# Reading an antibody interface on a bacterial DUF4258 protein

The target, a bacterial DUF4258 domain-containing protein: MNCATIRFSRHAFERMFERGLSPALIEQSIATAEPIKAYPDDRPYPSVLLLAFHRQTPVHLVVARDPVTENCVVVTVYIPDAKRWHEDFKTRRDQ

The starting antibody Fv: VH: QVQLKESGPDLVQPSQTLSLTCTVSGFSLTEYEVHWVRQPPGKGLEWVGTLGYSGKANYNSALKSRLSISRDTSKNQVFLKLSSLETEDTAMYYCTREGLSLDTVKYELYWGQGTSVTVSS VL: DIQMTQTTSSLSASLGDRVTFSCRASQDVMDQLNWYQQKPDGTVKLLIFYTDYLNSGVPSRFSGSGSGTDYSLTIANLEQEDFATYFCQQTFNSPFTFGSGTKLEIK

Folding the sequences together gives this model.
Amino acid sequence: MNCATIRFSRHAFERMFERGLSPALIEQSIATAEPIKAYPDDRPYPSVLLLAFHRQTPVHLVVARDPVTENCVVVTVYIPDAKRWHEDFKTRRDQ
Amino acid sequence: QVQLKESGPDLVQPSQTLSLTCTVSGFSLTEYEVHWVRQPPGKGLEWVGTLGYSGKANYNSALKSRLSISRDTSKNQVFLKLSSLETEDTAMYYCTREGLSLDTVKYELYWGQGTSVTVSS
Amino acid sequence: DIQMTQTTSSLSASLGDRVTFSCRASQDVMDQLNWYQQKPDGTVKLLIFYTDYLNSGVPSRFSGSGSGTDYSLTIANLEQEDFATYFCQQTFNSPFTFGSGTKLEIK
Repeated sequence: MNCATIRFSRHAFERMFERGLSPALIEQSIATAEPIKAYPDDRPYPSVLLLAFHRQTPVHLVVARDPVTENCVVVTVYIPDAKRWHEDFKTRRDQ
Repeated sequence: QVQLKESGPDLVQPSQTLSLTCTVSGFSLTEYEVHWVRQPPGKGLEWVGTLGYSGKANYNSALKSRLSISRDTSKNQVFLKLSSLETEDTAMYYCTREGLSLDTVKYELYWGQGTSVTVSS
Repeated sequence: DIQMTQTTSSLSASLGDRVTFSCRASQDVMDQLNWYQQKPDGTVKLLIFYTDYLNSGVPSRFSGSGSGTDYSLTIANLEQEDFATYFCQQTFNSPFTFGSGTKLEIK
């Protein structure tokens, strides 16, 4: 995913702090992450769930992207729970 | 001891290119973003642009066609070049480091002392 | 581009007063709003980030509030050192624009 700028929501900032994830690391992860779900109706911008890996640990990123400016906001960051996600970290175990 | 220091010419002529240098110490340019901000005399602050962790720059849209921001990480320097100068480009120019520091676990702002630039014929 | 409007160019108040600075964005900035203090010597200090987080070392008489397009900075118990110009800045979407500033003059 290409972002002209990357900003962090208050929620994402707090999650990054809790997990020791620097802004530089998140920016690098967004550039190489695999999109696994789209939320085209999200406000203020459409968002995408991305899968990235930090030292082989899976990380999920929800990134809102302005389609006109390509400015991005990281909405949240979390470690996908193996109880809720299959081993590929792309597929929910239950609906 | 984080420090940022701006340097460059204090008087330039219209149509010339402004070249400013921000020399940093106490941090790595690959770990933090550096911003350029300016303030015309008696007016408010204007964000000029940002140099990101990868060396990619993002610019104020009003200045983008005339503006280049780059770095030399081995010399701890960030550069601003603004071409086709106008008298309205007269300002105090600052470089800053702003954001989350995981080393100190707090939001931090470091602001250079600024360098005065006058654009006059 | 998002325009940040501080309609009041200057305020006058007495020591001990409560003053409020207003800042309006041309669109929702999703709480990504900073407040800065600039002293007459040009020194700039971050007071508030993310609308209402008080920056380290800033006295508790400073507070921020707002959401969407409307944001405020409040100083309770105004002190002599609070004589300065106050700027808002949105950090939601590039360019990260500033308001024009409101100068606080102490009577």

The site combines a helical surface, including Arg10, Phe13, Phe17 and Pro23, with strand residues such as Arg7, Phe8 and Asn71 and neighboring loops. Binder residues carry VH or VL, and all others belong to the target. Numbering runs sequentially along each chain.

Every structure and binding effect described here is computed, not measured. Each step makes one or two swaps in the running best and is compared with it.

## CDR-H3 and the VL loops

VH Val105, in CDR-H3, rests against Phe17. What happens when VH p.Val105Ala trims it to a single methyl group?

The design is predicted to bind more tightly and becomes the running best. VH Ala105 still reaches Phe17, and the framework residue VL Phe49 now meets Phe13, while VL Phe96 loses Thr5. A smaller side chain may let the surrounding residues settle against the helix.

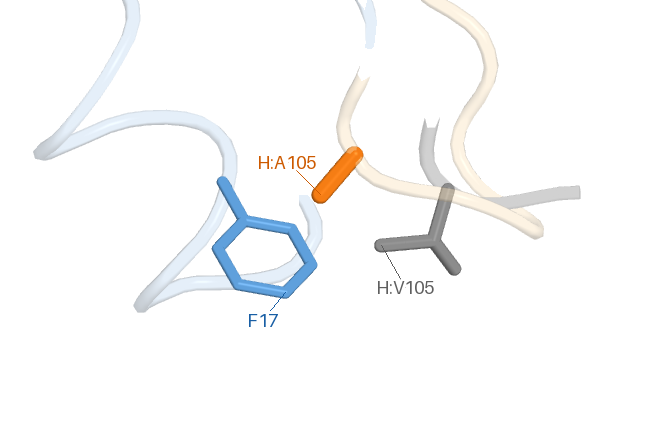
VH p.Val105Ala beside Phe17, with the old side chain gray, the new one orange and target residues blue. The close-ups each come from a single predicted structure, whose polar contacts are dashed; a bond that most other predictions lack is treated as absent in the text.

How does the same position, with its alanine against Phe17, respond to VH p.Ala105Pro?

The variant underperforms badly in silico, and no reliable bound arrangement emerges. Alanine stays. Proline restricts the backbone and removes an amide hydrogen, so it may disturb a loop shape that both valine and alanine allow.

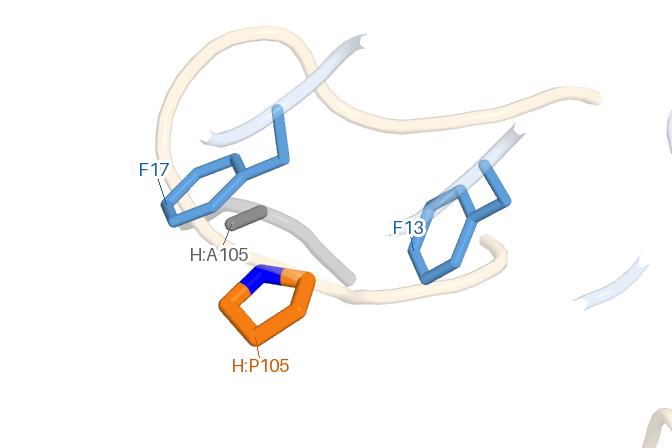
VH p.Ala105Pro with Phe13 and Phe17.

VL Tyr50, in CDR-L2, lies across Phe8, Ser9, Arg10 and Phe13, hydrogen-bonding to the Phe8 backbone and, through its own backbone, to Arg10. VL Ser94, in CDR-L3, only grazes Thr5 and Asn71. What follows from VL p.Tyr50Lys with VL p.Ser94Asp?

Predicted binding is far weaker, and both swaps are dropped. The complex is too uncertain for contacts to be read. Replacing a well-connected ring with a positive charge near Arg10 is a plausible cause, but the aspartate could also contribute.

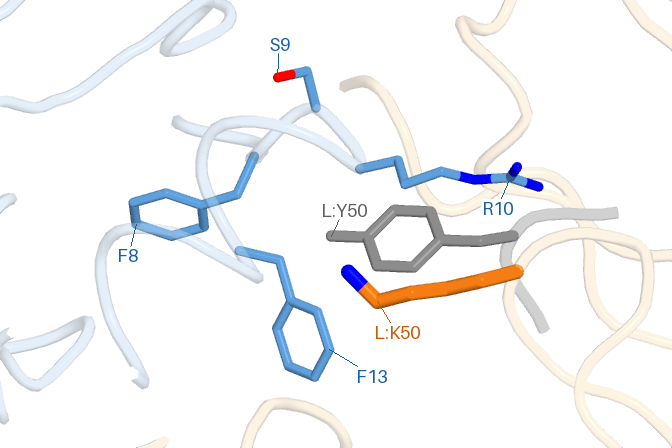
VL p.Tyr50Lys laid onto the earlier design's pose, with Phe8, Ser9, Arg10 and Phe13.

VH Leu100, in CDR-H3, touches Phe13 and Pro23, and VL Ser94 still skims Thr5 and Asn71. What if both shrink, through VH p.Leu100Val and VL p.Ser94Ala?

The pair outperforms the running best in silico and takes its place. VH Val100 contacts Phe17 and Pro23, and the VL Ala94 backbone hydrogen-bonds to Asn71. VL Gln32 gains a bond to the Phe8 backbone, while VL Met30 leaves Pro44. Alanine may position its backbone better, though either swap could account for the gain.

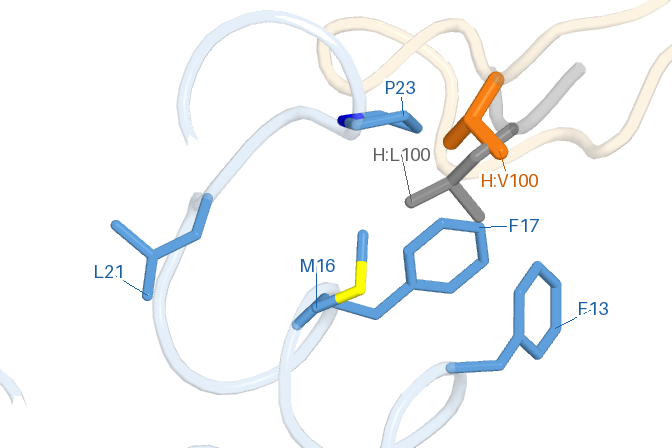
VH p.Leu100Val among Phe13, Met16, Phe17, Leu21 and Pro23.

VH Thr30, in CDR-H1, brushes Ala24, and VL Ala94 has its backbone bond to Asn71. Where do VH p.Thr30Asp and VL p.Ala94Ser lead?

This design is predicted to bind much more weakly and is set aside. VH Asp30 remains marginal, and VL Ser94 loses the bond. VH Leu102 also leaves Ser22, although VL Met30 reaches Pro44 and VL Asn93 settles against Asn71. The missing bond may matter, as may a new negative charge on the side of the site that holds Glu27.

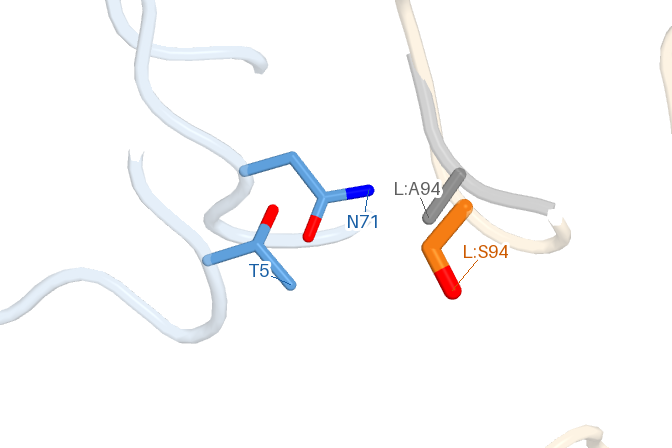
VL p.Ala94Ser with Thr5 and Asn71.

VH Leu102, in CDR-H3, lies against Gly20 and Ser22, while VL Asp52, in CDR-L2, forms a salt bridge with Arg10. What comes of VH p.Leu102Tyr plus VL p.Asp52Gln?

The result underperforms by a wide margin in silico, with no dependable placement on the target, so neither swap is kept. Glutamine cannot supply the charge that pairs with Arg10, and tyrosine may be too bulky beside the Gly20 loop. Their effects cannot be separated.

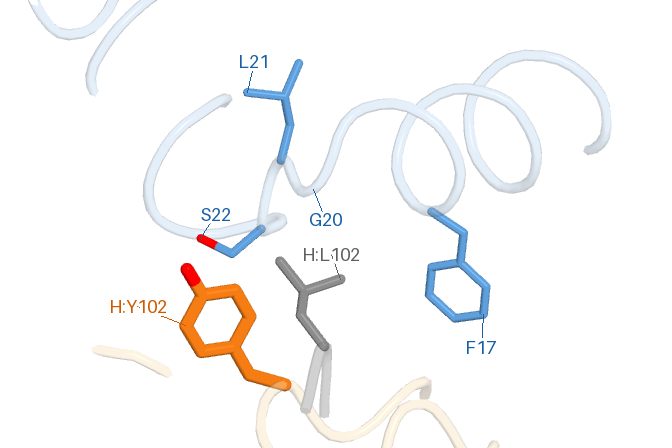
VH p.Leu102Tyr laid onto the earlier design's pose, with Phe17, Gly20, Leu21 and Ser22.

## Around Arg7 and the Phe13 helix

VH Glu33, in CDR-H1, makes a salt bridge with Arg7. What does VH p.Glu33Leu do?

Predicted binding is about unchanged, and the running best keeps its glutamate. VH Leu33 hardly reaches Arg7. Backbone bonds to Cys3 from VH Lys56 and to Phe8 from VL Gln32 disappear, while VL Met30 gains Pro44 and VL Asn93 rests on Asn71. These shifts may balance, and the bridge itself may be worth little, since charged groups must give up water to pair.

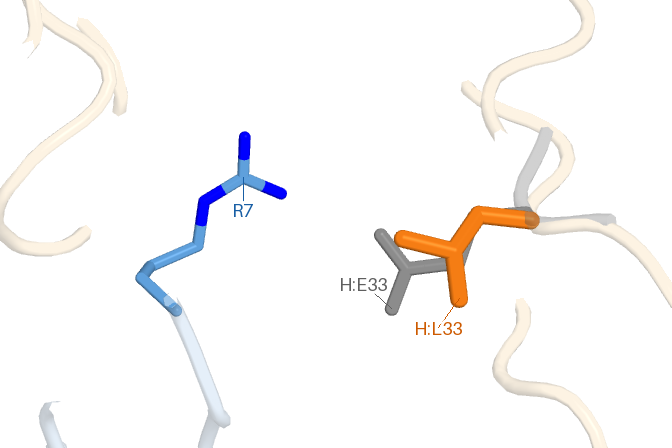
VH p.Glu33Leu beside Arg7.

In CDR-H3, VH Val100 touches Phe17 and Pro23, whereas VH Thr104 has no lasting target contact. How do VH p.Val100Phe and VH p.Thr104Lys fare together?

They are predicted to bind more tightly, and the running best now carries both. VH Phe100 spans Phe13, Met16 and Pro23, while VH Lys104 finds no steady partner. The ring probably covers this hydrophobic patch more fully than leucine or valine, although an indirect contribution from the lysine remains possible.

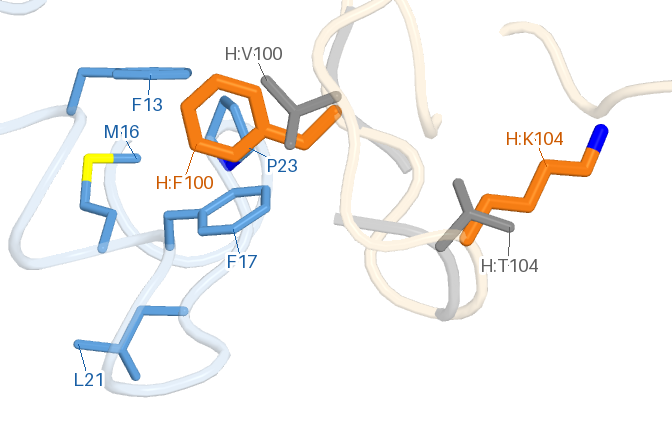
VH p.Val100Phe and VH p.Thr104Lys, with Phe13, Met16, Phe17, Leu21 and Pro23.

Further along CDR-H3, VH Lys106 grazes Phe17 and VH Tyr107 leans on Phe13. What is the effect of VH p.Lys106Asp with VH p.Tyr107Leu?

Modelled binding becomes much weaker, and the pair is discarded. VH Asp106 only skims Phe13, and VH Leu107 has no stable contact. VH Lys56 also loses Cys3, and VH Leu102 loses Ser22. Reversing a charge while removing a ring may reshape the loop.

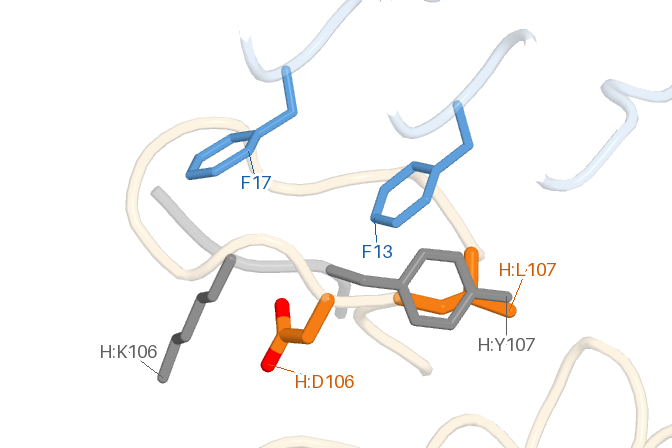
VH p.Tyr107Leu and VH p.Lys106Asp, with Phe13 and Phe17.

VH Asn58, in CDR-H2, sits against Thr5. What if VH p.Asn58Ser accompanies VH p.Tyr107Leu, which again replaces the ring on Phe13?

The design performs about equally in silico, and the running best stands. VH Ser58 lightly brushes Ala4 and Thr5, and VH Leu107 scarcely meets Phe13. These looser contacts do not explain why the prediction holds level.

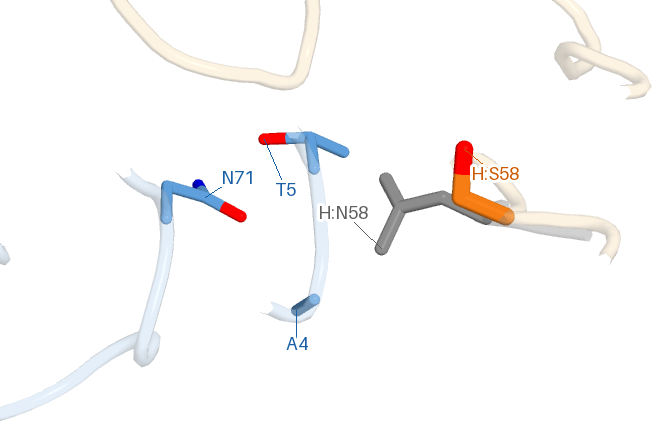
VH p.Asn58Ser with Ala4, Thr5 and Asn71.

And what does VH p.Tyr107Leu do alone to the position facing Phe13?

It is predicted to bind more weakly, so tyrosine stays. VH Leu107 does contact Phe13 here, which suggests that an aromatic ring suits this spot better than an aliphatic chain. By comparison, VH Asp106 seems to deepen the penalty, whereas VH Ser58 seems to offset it.

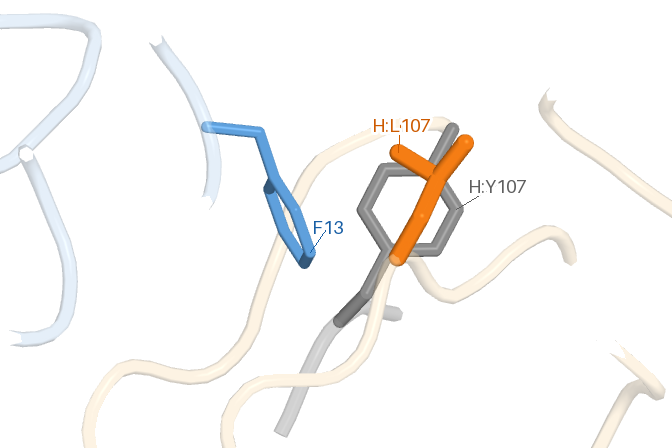
VH p.Tyr107Leu beside Phe13.

## The rim and the Arg7 strand

VH Lys56, in CDR-H2, hydrogen-bonds to the Cys3 backbone, and the VL Ala94 backbone bonds to Asn71. What results from VH p.Lys56Phe and VL p.Ala94Ser?

The variant heavily underperforms in silico and is not carried forward. VH Phe56 has no persistent contact, and VL Ser94 merely grazes Thr5 and Asn71. VH Phe100 also loses Met16, and VL Gln32 loses its Phe8 bond. Both returns to serine remove the Asn71 bond and fare poorly, which points toward alanine, although each comes with another swap.

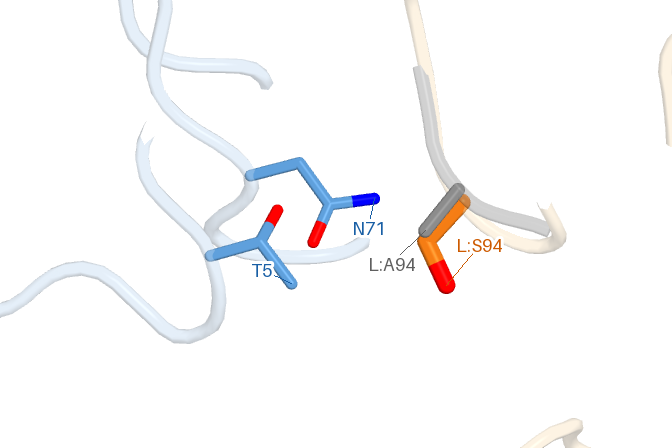
VL p.Ala94Ser with Thr5 and Asn71.

VH Leu109, at the base of CDR-H3, makes no sustained contact with the target. How does the design take VH p.Leu109Asn?

It is predicted to bind far more weakly, and leucine is retained. VH Asn109 likewise has no steady partner, so target contacts offer no explanation. Leucine may support the loop or the pairing of VH with VL in a way that a polar amide cannot.

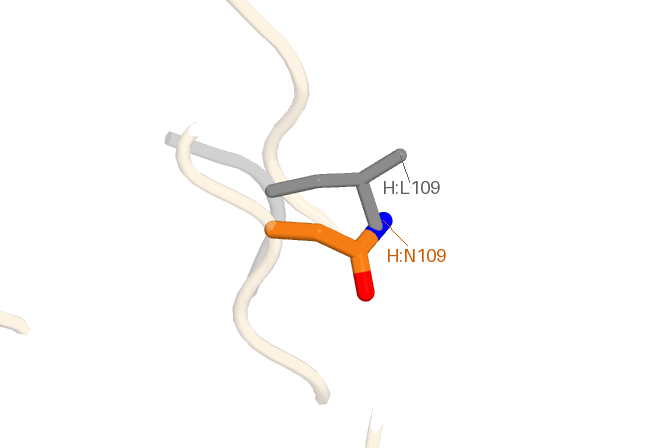
VH p.Leu109Asn, with no target residue close enough to be drawn.

VL Gln32, in CDR-L1, hydrogen-bonds to the Phe8 backbone, and VL Thr91, in CDR-L3, bonds to Arg7 through its own backbone. What about VL p.Gln32Met with VL p.Thr91Ser?

The two designs are roughly level in silico, leaving the running best unchanged. VL Met32 lies along Arg7, Phe8 and Ser9, perhaps making up for the hydrogen bond with surface contact. VL Ser91 keeps the backbone bond, which does not require threonine's methyl group.

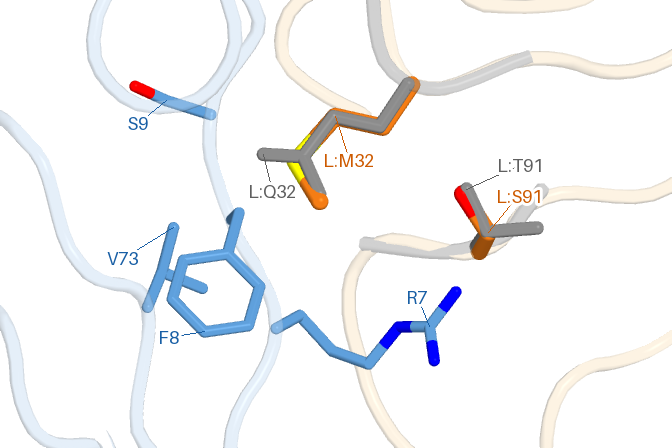
VL p.Gln32Met and VL p.Thr91Ser, with Arg7, Phe8, Ser9 and Val73.

VH Glu98, in CDR-H3, forms a salt bridge with Arg7, while VL Phe96, in CDR-L3, rests against Thr5 and Arg7. What happens when VH p.Glu98Gln and VL p.Phe96Asp move the negative charge between chains?

Predicted binding weakens, and both swaps are rejected. VL Asp96 does pair with Arg7, but VH Gln98 loses touch with the target. The replacement bridge apparently cannot make up for losing the original bridge and the ring together.

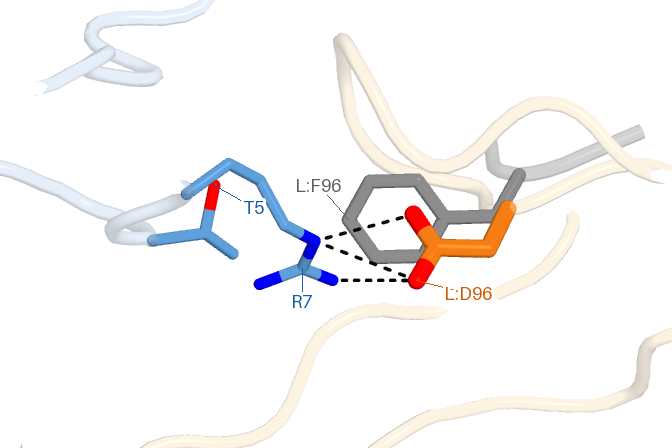
VL p.Phe96Asp with Thr5 and Arg7.

Consider again VL Gln32, bonded to the Phe8 backbone, and VL Thr91, whose backbone bonds to Arg7. How do VL p.Gln32Tyr and VL p.Thr91Glu compare?

They underperform sharply in silico and are left behind. Both hydrogen bonds survive, VL Tyr32 and VL Phe92 gain contact with Arg7, and VL Asp31 pairs with Arg10. However, VH Glu98 loses its Arg7 bridge, VH Asn58 leaves Thr5, and VL Tyr50 no longer lies against Phe8. Added bulk or another acid near Arg7 may displace more useful interactions than it creates.

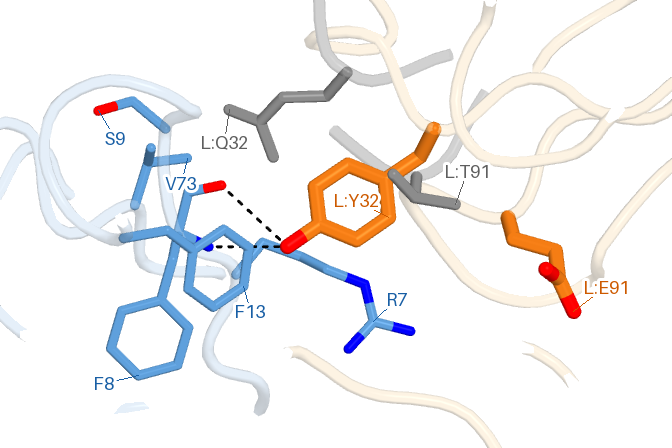
VL p.Gln32Tyr and VL p.Thr91Glu, with Arg7, Phe8, Ser9, Phe13 and Val73.

## The interface as a whole

The overall best design carries VH p.Leu100Phe, VH p.Thr104Lys, VH p.Val105Ala and VL p.Ser94Ala. It is predicted to bind far more tightly than the start, and its interface is modelled with confidence.

Its sequence: VH: QVQLKESGPDLVQPSQTLSLTCTVSGFSLTEYEVHWVRQPPGKGLEWVGTLGYSGKANYNSALKSRLSISRDTSKNQVFLKLSSLETEDTAMYYCTREGFSLDKAKYELYWGQGTSVTVSS VL: DIQMTQTTSSLSASLGDRVTFSCRASQDVMDQLNWYQQKPDGTVKLLIFYTDYLNSGVPSRFSGSGSGTDYSLTIANLEQEDFATYFCQQTFNAPFTFGSGTKLEIK

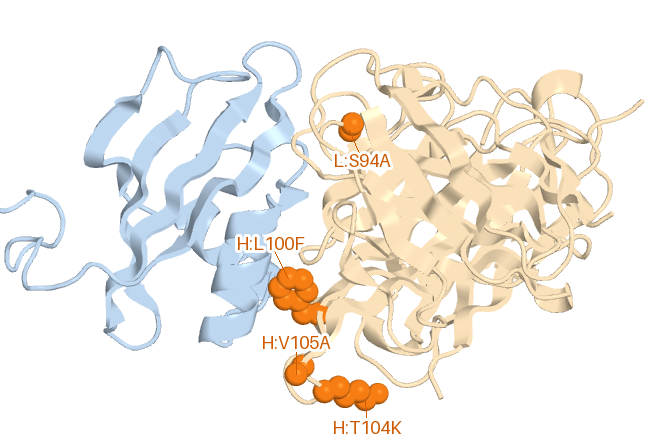
The whole final complex, with the target pale blue, the binder pale orange and side chains that differ from the start as orange spheres.

So what does this target want? The predictions favor aromatic cover around Phe13 from VH Phe100, VH Tyr107, VL Phe49, VL Tyr50 and VL Tyr53, with a small VH Ala105 against Phe17. VH Leu102 and the untested VH Tyr53 and VL Phe92 extend the contact toward Ser22, Pro23 and Tyr45.

The favored design also pairs VL Asp52 with Arg10, holds Arg7 with VH Glu98 and VL Phe96, and bonds to Asn71 through the VL Ala94 backbone. Much of this rests on paired swaps. VH Glu33 appears replaceable, and VL Met32 with VL Ser91 is tolerated.

The predictions argue most directly against VH Pro105, a polar VH Asn109, and VH Leu107 on its own. They also discourage VH Asp106 alongside that leucine and the larger VL Tyr32 and VL Glu91 pair, whose new contacts come at the expense of existing ones.